Researcher: Which surface of the target does the binder cover? The target is a putative helix-turn-helix protein, YlxM / p13 like, from Selenomonas, possibly just one domain of it.

Its sequence is: MNQKSKDARSQLKRATRREFERLVYEAMLTPMQEHIIRLHIVKDVSVPIIAMRMALSETTVRNNLAAIYDKVAKI

The starting nanobody is: QVQLQESGGGLVQAGGSLRLSCAASGRTISNYIVGWFRQAPGKEREFVATIRPGDGSTYYTDSVKGRFTISRDNAKNTVYLQMNSLKPDDTAVYYCAAIDEALAYSLVRDDPVYWGQGTQVTVSS

Predicted starting complex, target first:
Amino acid sequence: MNQKSKDARSQLKRATRREFERLVYEAMLTPMQEHIIRLHIVKDVSVPIIAMRMALSETTVRNNLAAIYDKVAKI
Amino acid sequence: QVQLQESGGGLVQAGGSLRLSCAASGRTISNYIVGWFRQAPGKEREFVATIRPGDGSTYYTDSVKGRFTISRDNAKNTVYLQMNSLKPDDTAVYYCAAIDEALAYSLVRDDPVYWGQGTQVTVSS
């Protein structure tokens, strides 16, 4: 994960509720990506548990997290 | 409340097969998403397979695709994991987990996942 993506992840984790909602809105995430990021960042659900809960592979979850961070980094 | 009980673990030689069972009691799990996880010594618990209620869609971690099959028998309130072509790397404690499908995307803080106590699978070379 490049530095801009690491910064985006940190930004999401530290965000106020209002700032988090702004970032999610501006990143133009897919509905799946929005569910993943809310579970992972807001509810602190681990990747394996997200995979089980959403009936996705772990690889799909990790790829979507990377894509989310890339989208947030480009805001 | 839902109680989950795994069974069917044991010692098997590489190339062999085992079938694990996850029997539920307390409530029918026909509308639950059910998954299998495993944890090897010194490692974190990892996802193995999941099955949806309804259409029965299944998903597998890459290392078990083609070798493991998850299935559901609603009449017995039980989910199975058929494990074929077992390898020493499959050695782990296997856990089943279940969540009501209605809670799959829930952001409620409470932990909605039920867990079994695990069954040991040991694959010798």
């Amino acid at each position: 994960m490049n530095q801009k993506s690491k910064d985006a992840r940190s930004q999401l984790k530290r965000a106020t509720r209002r700032e988090f909602e702004r970032l999610v809105y501006e990143a133009m995430l897919t509905p799946m990506q929005e569910h993943i990021i809310r579970l992972h960042i807001v509810k602190d659900v681990s990747v394996p548990i997200i995979a089980m809960r959403m009936a996705l592979s772990e690889t799909t979850v990790r790829n979507n997290l990377a894509a989310i961070y890339d989208k947030v980094a480009k805001i | 409340q839902v109680q989950l009980q795994e069974s069917g673990g044991g010692l098997v030689q590489a190339g062999g097969s085992l079938r694990l069972s996850c029997a539920a009691s307390g409530r029918t799990i026909s509308n639950y998403i059910v998954g299998w996880f495993r944890q090897a010594p010194g490692k974190e618990r990892e996802f193995v397979a999941t099955i949806r209620p309804g259409d029965g869609s299944t998903y597998y971690t890459d290392s078990v695709k083609g070798r493991f099959t998850i299935s559901r028998d609603n009449a017995k309130n039980t989910v199975y994991l058929q494990m074929n072509s077992l390898k020493p790397d499959d050695t782990a404690v296997y856990y089943c987990a279940a969540i009501d499908e209605a809670l799959a995307y829930s952001l409620v803080r409470d932990d909605p996942v039920y867990w079994g106590q695990g069954t040991q699978v040991t694959v010798s070379s």

Modeller: It covers a helical patch centred on the target's P48, I49 and M52, flanked by H35, the basic K43 and R53, and a loop from A55 to S57. The binder's framework residues F37, F47 and W115 meet the hydrophobic centre, CDR2 meets the loop, and CDR3 reaches the basic side. Numbering is sequential along each chain, with no antibody scheme. Structures and binding changes alike are computed rather than measured, reflecting how a model judges each variant's interface.

Researcher: What does Y to D at position 105, in the binder's CDR3, do?

Modeller: It is expected to enhance affinity, and this candidate becomes the working design. The tyrosine lay against the target's H35 and M54, whereas the aspartate forms a salt bridge with R53. Charge pairing plausibly helps, though the pose also shifts and contacts elsewhere come and go.

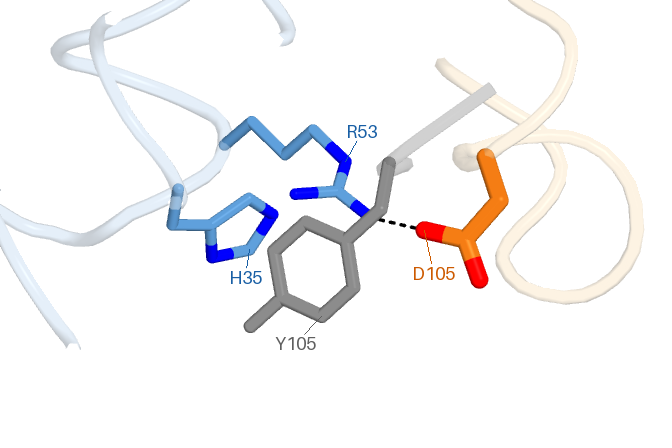
Y to D at position 105 near the target's H35 and R53, with the old binder laid onto the new pose, the old side chain gray, the new one orange and target residues blue. In every panel, a dashed line is a polar contact in that particular model; a bond that most other predictions lack is treated as absent in the text.

Researcher: And I to V at position 99, also in CDR3?

Modeller: Predicted binding is improved, so the mutation is kept. Both side chains touch the target's M52, while the binder's R109 gains contact with K43 and its Y59 loses a hydrogen bond. Valine, one carbon smaller, may fit more comfortably, but the contacts give no clear reason.

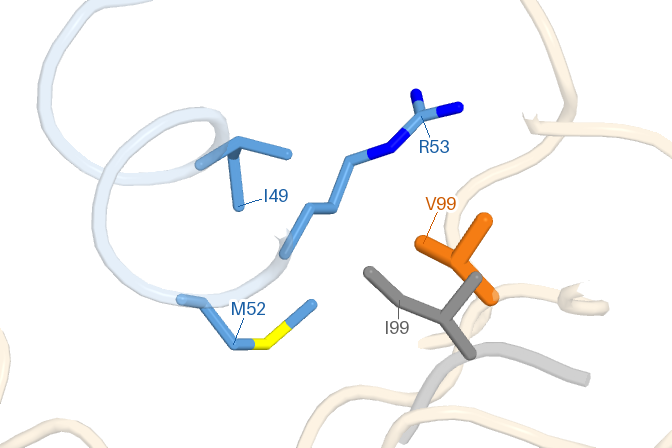
I to V at position 99, with the target's I49, M52 and R53.

Researcher: What about V to G at position 99, A to R at 102 and A to L at 104 together?

Modeller: That candidate comes out far behind in the prediction, with no reliable placement on the target. Glycine removes the side chain that met the target's M52, leucine adds bulk where alanine grazed K43 and R53, and arginine replaces a residue with no steady contact. Their effects cannot be separated.

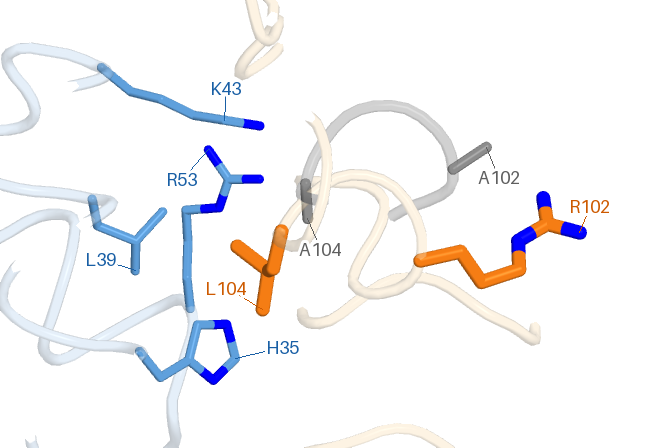
A to L at position 104 and A to R at 102, with the target's H35, L39, K43 and R53.

Researcher: How does Y to N at position 59, in CDR2, fare?

Modeller: It is expected to reduce affinity, so tyrosine stays. The ring lay along the target's A55, L56 and S57. Asparagine still touches A55 and L56 and hydrogen-bonds to the A55 backbone, but no longer reaches S57. The new bond apparently cannot replace the ring's broad surface.

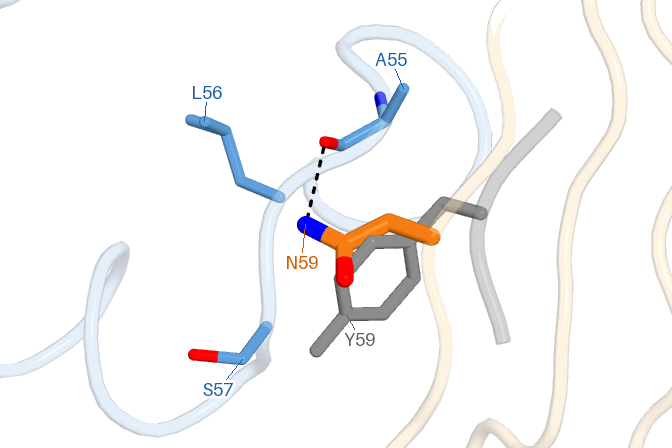
Y to N at position 59, with the target's A55, L56 and S57.

Researcher: What happens with A to E at position 97, at the base of CDR3?

Modeller: Predicted binding is sharply reduced, and the model cannot settle on a complex. The alanine only brushes the target's M52. Glutamate would bring both bulk and charge next to a hydrophobic side chain, where there is probably little room.

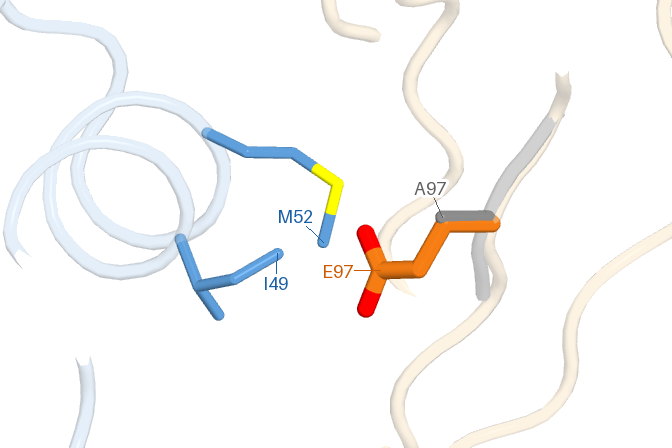
A to E at position 97, laid onto the earlier design's pose, with the target's I49 and M52.

Researcher: And G to A at the binder's position 35, in CDR1?

Modeller: This falls far behind in the prediction, leaving no dependable pose. The glycine sits just within reach of the target's M52. Even one methyl group may take space the methionine needs, or disturb the binder's own packing.

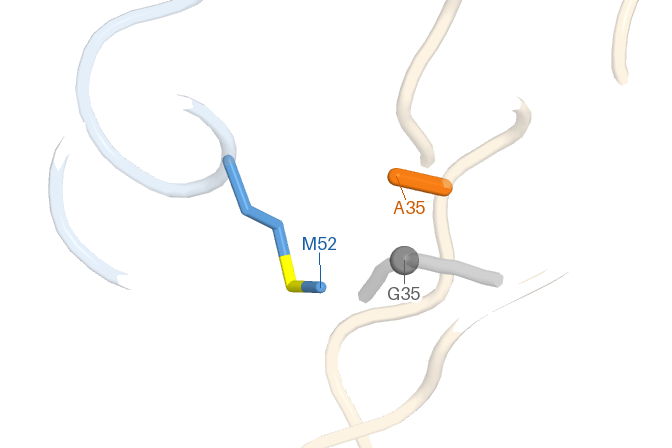
G to A at binder position 35, with the target's M52.

Researcher: What does D to M at position 111, in CDR3, do?

Modeller: A large loss of affinity is predicted, and the binder's placement becomes uncertain. The aspartate forms salt bridges with the target's K43 and R53. Uncharged methionine cannot make them, which likely accounts for part of the loss.

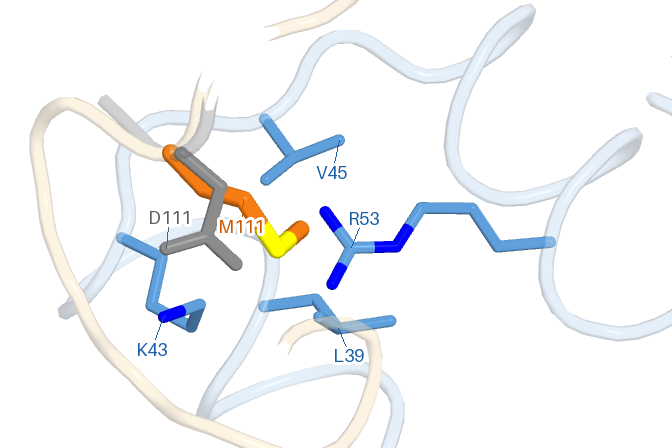
D to M at position 111, laid onto the earlier design's pose, with the target's L39, K43, V45 and R53.

Researcher: How about Y to I at position 59?

Modeller: It comes out far behind in the prediction, without a trustworthy pose. Isoleucine is hydrophobic, but it branches close to the backbone and lacks the flat face that tyrosine lays along the target's A55 to S57. Shape seems to matter here.

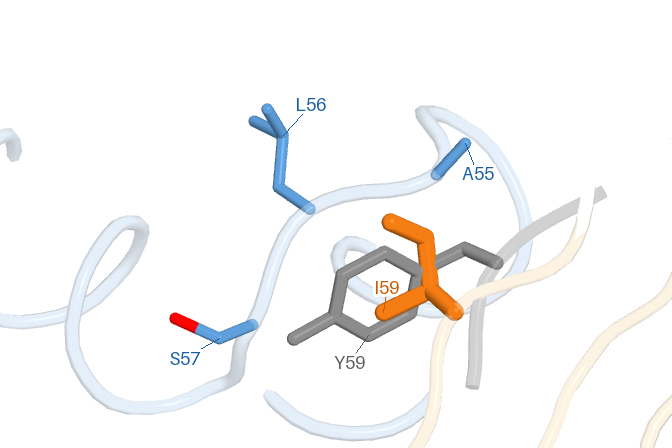
Y to I at position 59, with the target's A55, L56 and S57.

Researcher: And D to L at position 110, in CDR3?

Modeller: Predicted binding is essentially unchanged, and the working design stays as it is. The aspartate sat near the target's like-charged D44 and shared a backbone hydrogen bond with K43. Leucine makes no steady contact, so relief from repulsion may offset the lost bond, or neither may matter much.

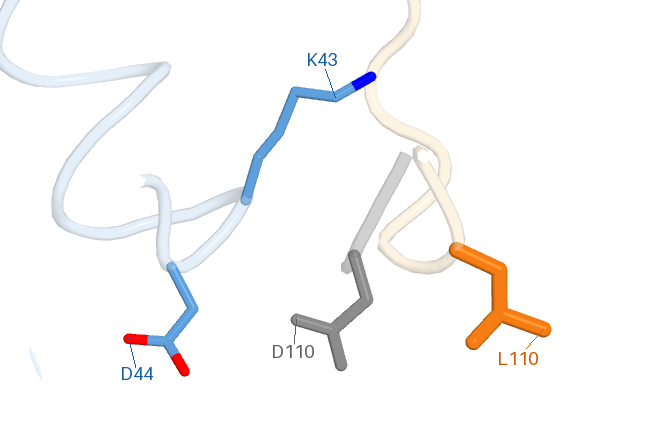
D to L at position 110, with the target's K43 and D44.

Researcher: What comes of Y to F at position 59?

Modeller: The candidate comes out ahead in the prediction and becomes the working design. Phenylalanine covers the target's A55, L56 and S57 just as tyrosine did, although the binder's D110 loses its backbone bond to K43. The ring seems to be the useful part, and dropping the hydroxyl may spare a polar group from partial burial. The contacts alone do not explain the gain.

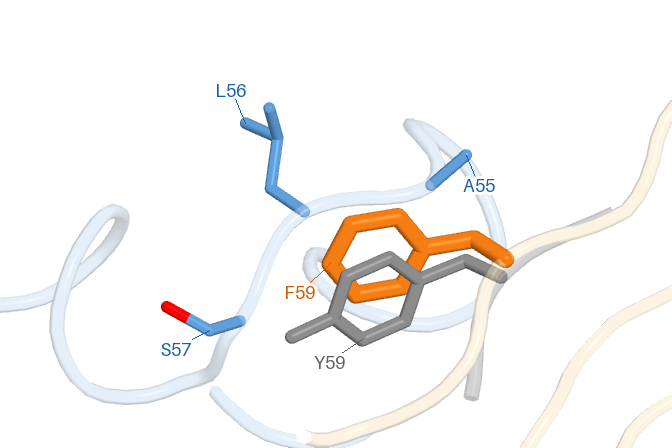
Y to F at position 59, with the target's A55, L56 and S57.

Researcher: What about T to S at position 50, F to L at 59 and R to G at 109?

Modeller: Together they are expected to reduce affinity greatly. In CDR2, threonine touched the target's M52 and A55 and hydrogen-bonded to the M52 backbone, while serine only skims M52. Leucine keeps A55 but loses L56 and S57. In CDR3, glycine gives up most of the arginine's contact with K43. The pose shifts and the interface thins, with no single mutation identifiable as the cause.

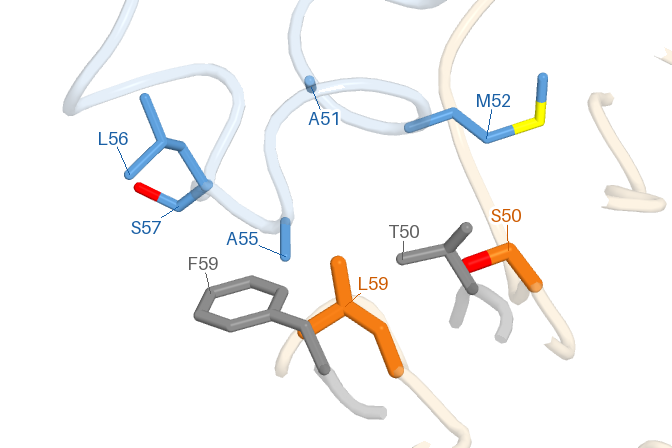
F to L at position 59 and T to S at 50, with the target's A51, M52, A55, L56 and S57.

Researcher: And V to I at position 34, in CDR1?

Modeller: The prediction is about level, so valine stays. Either residue has only marginal contact with the target's M52, suggesting that the extra carbon adds little to the interface. The binder's T50 loses its hydrogen bond to the M52 backbone at no evident cost.

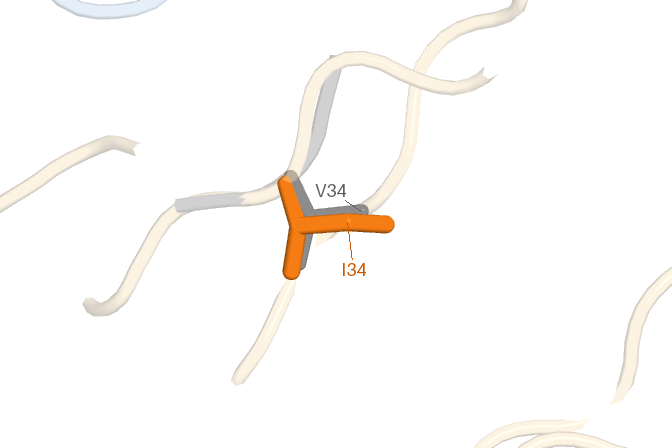
V to I at position 34, with no target residue close enough to be drawn.

Researcher: How do A to W at position 97, V to Y at 99 and R to E at 109 fare together?

Modeller: Predicted binding drops steeply, and no convincing complex emerges. Large aromatics replace small residues beside the target's M52, and the residue touching K43 reverses its charge. Crowding is a reasonable guess, but the mutations are not assessed separately.

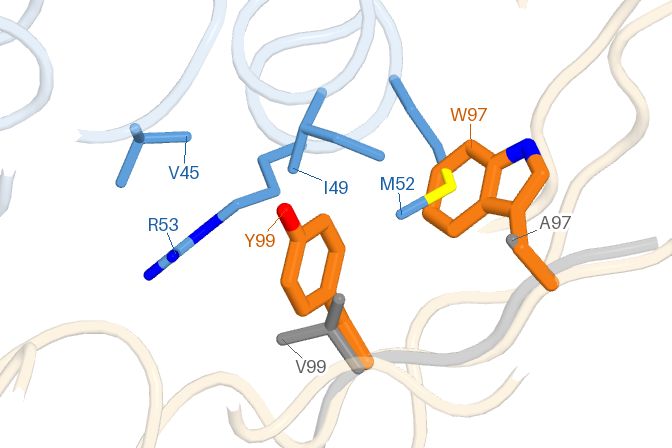
V to Y at position 99 and A to W at 97, laid onto the earlier design's pose, with the target's V45, I49, M52 and R53.

Researcher: What about A to R at position 102, L to P at 107 and R to I at 109, all in CDR3?

Modeller: This combination is expected to enhance affinity, and all three mutations enter the working design. Position 102 has no steady contact before or after. Proline grazes the target's K43, where leucine by now had no stable partner. Isoleucine makes a backbone hydrogen bond to K43 in place of the arginine's packing. Removing a positive charge beside that lysine could help, as could stiffening the loop, but the credit belongs to the set.

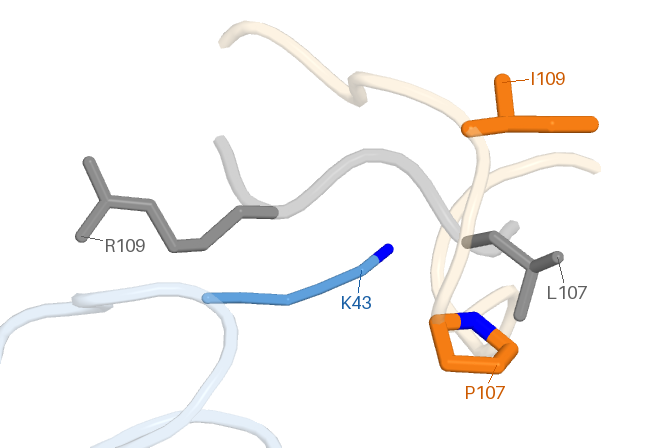
R to I at position 109 and L to P at 107, with the old binder laid onto the new pose and the target's K43.

Researcher: And F to H at position 59, V to Q at 99 and A to G at 104?

Modeller: That candidate lands far behind in the prediction, with its pose unresolved. More polar side chains replace those against the target's A55 to S57 and M52, and glycine may loosen the backbone that hydrogen-bonds to R53. Any of these could contribute.

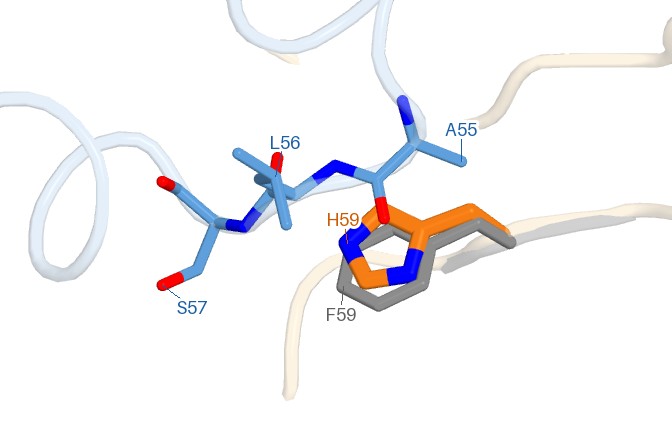
F to H at position 59, laid onto the earlier design's pose, with the target's A55, L56 and S57.

Researcher: What does A to I at position 97 do?

Modeller: It is expected to reduce affinity severely, and the binder finds no reliable position. Isoleucine should suit the target's M52 chemically, yet it fares poorly, as glutamate does. That points to size as the likely limit where alanine just brushes the methionine.

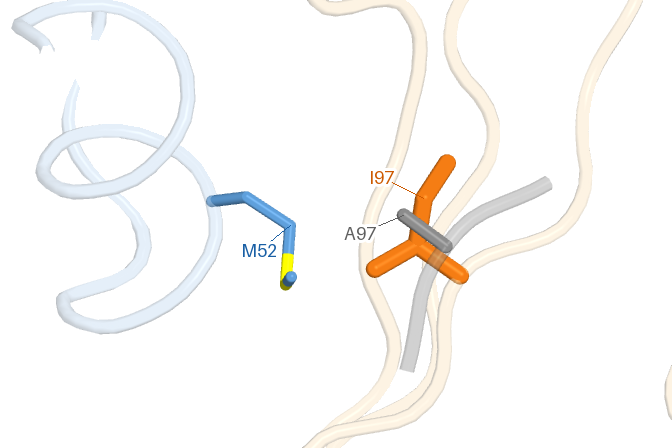
A to I at position 97, with the target's M52.

Researcher: And D to F at position 111?

Modeller: Predicted binding is reduced, so aspartate stays. Phenylalanine rests against the target's K43, V45 and R53, but the salt bridges go, as does a hydrogen bond from the binder's D105 to the target's H35. The ring's packing may explain why it loses less than methionine does, though neither matches the charge.

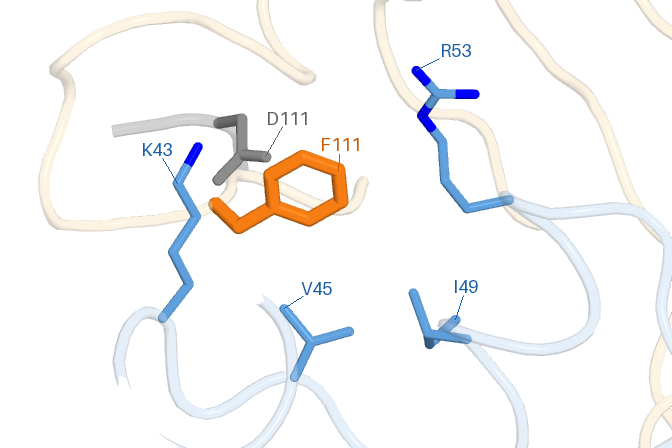
D to F at position 111, with the target's K43, V45, I49 and R53.

Researcher: Which design is best overall?

Modeller: It is the one carrying Y to F at position 59, I to V at 99, A to R at 102, Y to D at 105, L to P at 107 and R to I at 109. It comes out far ahead of the start in the prediction, with a confidently modelled interface.

Its sequence is: QVQLQESGGGLVQAGGSLRLSCAASGRTISNYIVGWFRQAPGKEREFVATIRPGDGSTFYTDSVKGRFTISRDNAKNTVYLQMNSLKPDDTAVYYCAAVDERLADSPVIDDPVYWGQGTQVTVSS

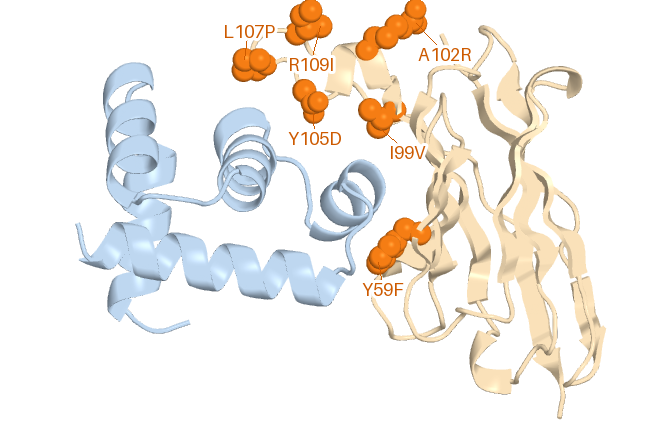
The whole final complex, with the target pale blue, the binder pale orange and the side chains that differ from the start as orange spheres.

Researcher: So what does this target want from a binder?

Modeller: The predictions favor a close hydrophobic fit around the target's P48, I49 and M52, supplied by the binder's I33, F37, F47, T50, V99, V113 and W115. Beside M52, they favor glycine at binder position 35, alanine at 97 and valine over isoleucine at 99. Along the target's A55 to S57 loop, they favor a flat, nonpolar ring, with phenylalanine the best residue tried at binder position 59.

On the basic side, they favor acidic partners. The binder's D111 pairs with the target's K43 and R53, and its D105, which first pairs with R53, ends up hydrogen-bonded to H35. The backbone of CDR3 adds hydrogen bonds to K43 and R53. Binder positions 34 and 110 tolerate the substitutions tried, without predicted gain. The changes to avoid are added bulk at 35 or 97, loss of the ring at 59 and loss of the negative charge at 111.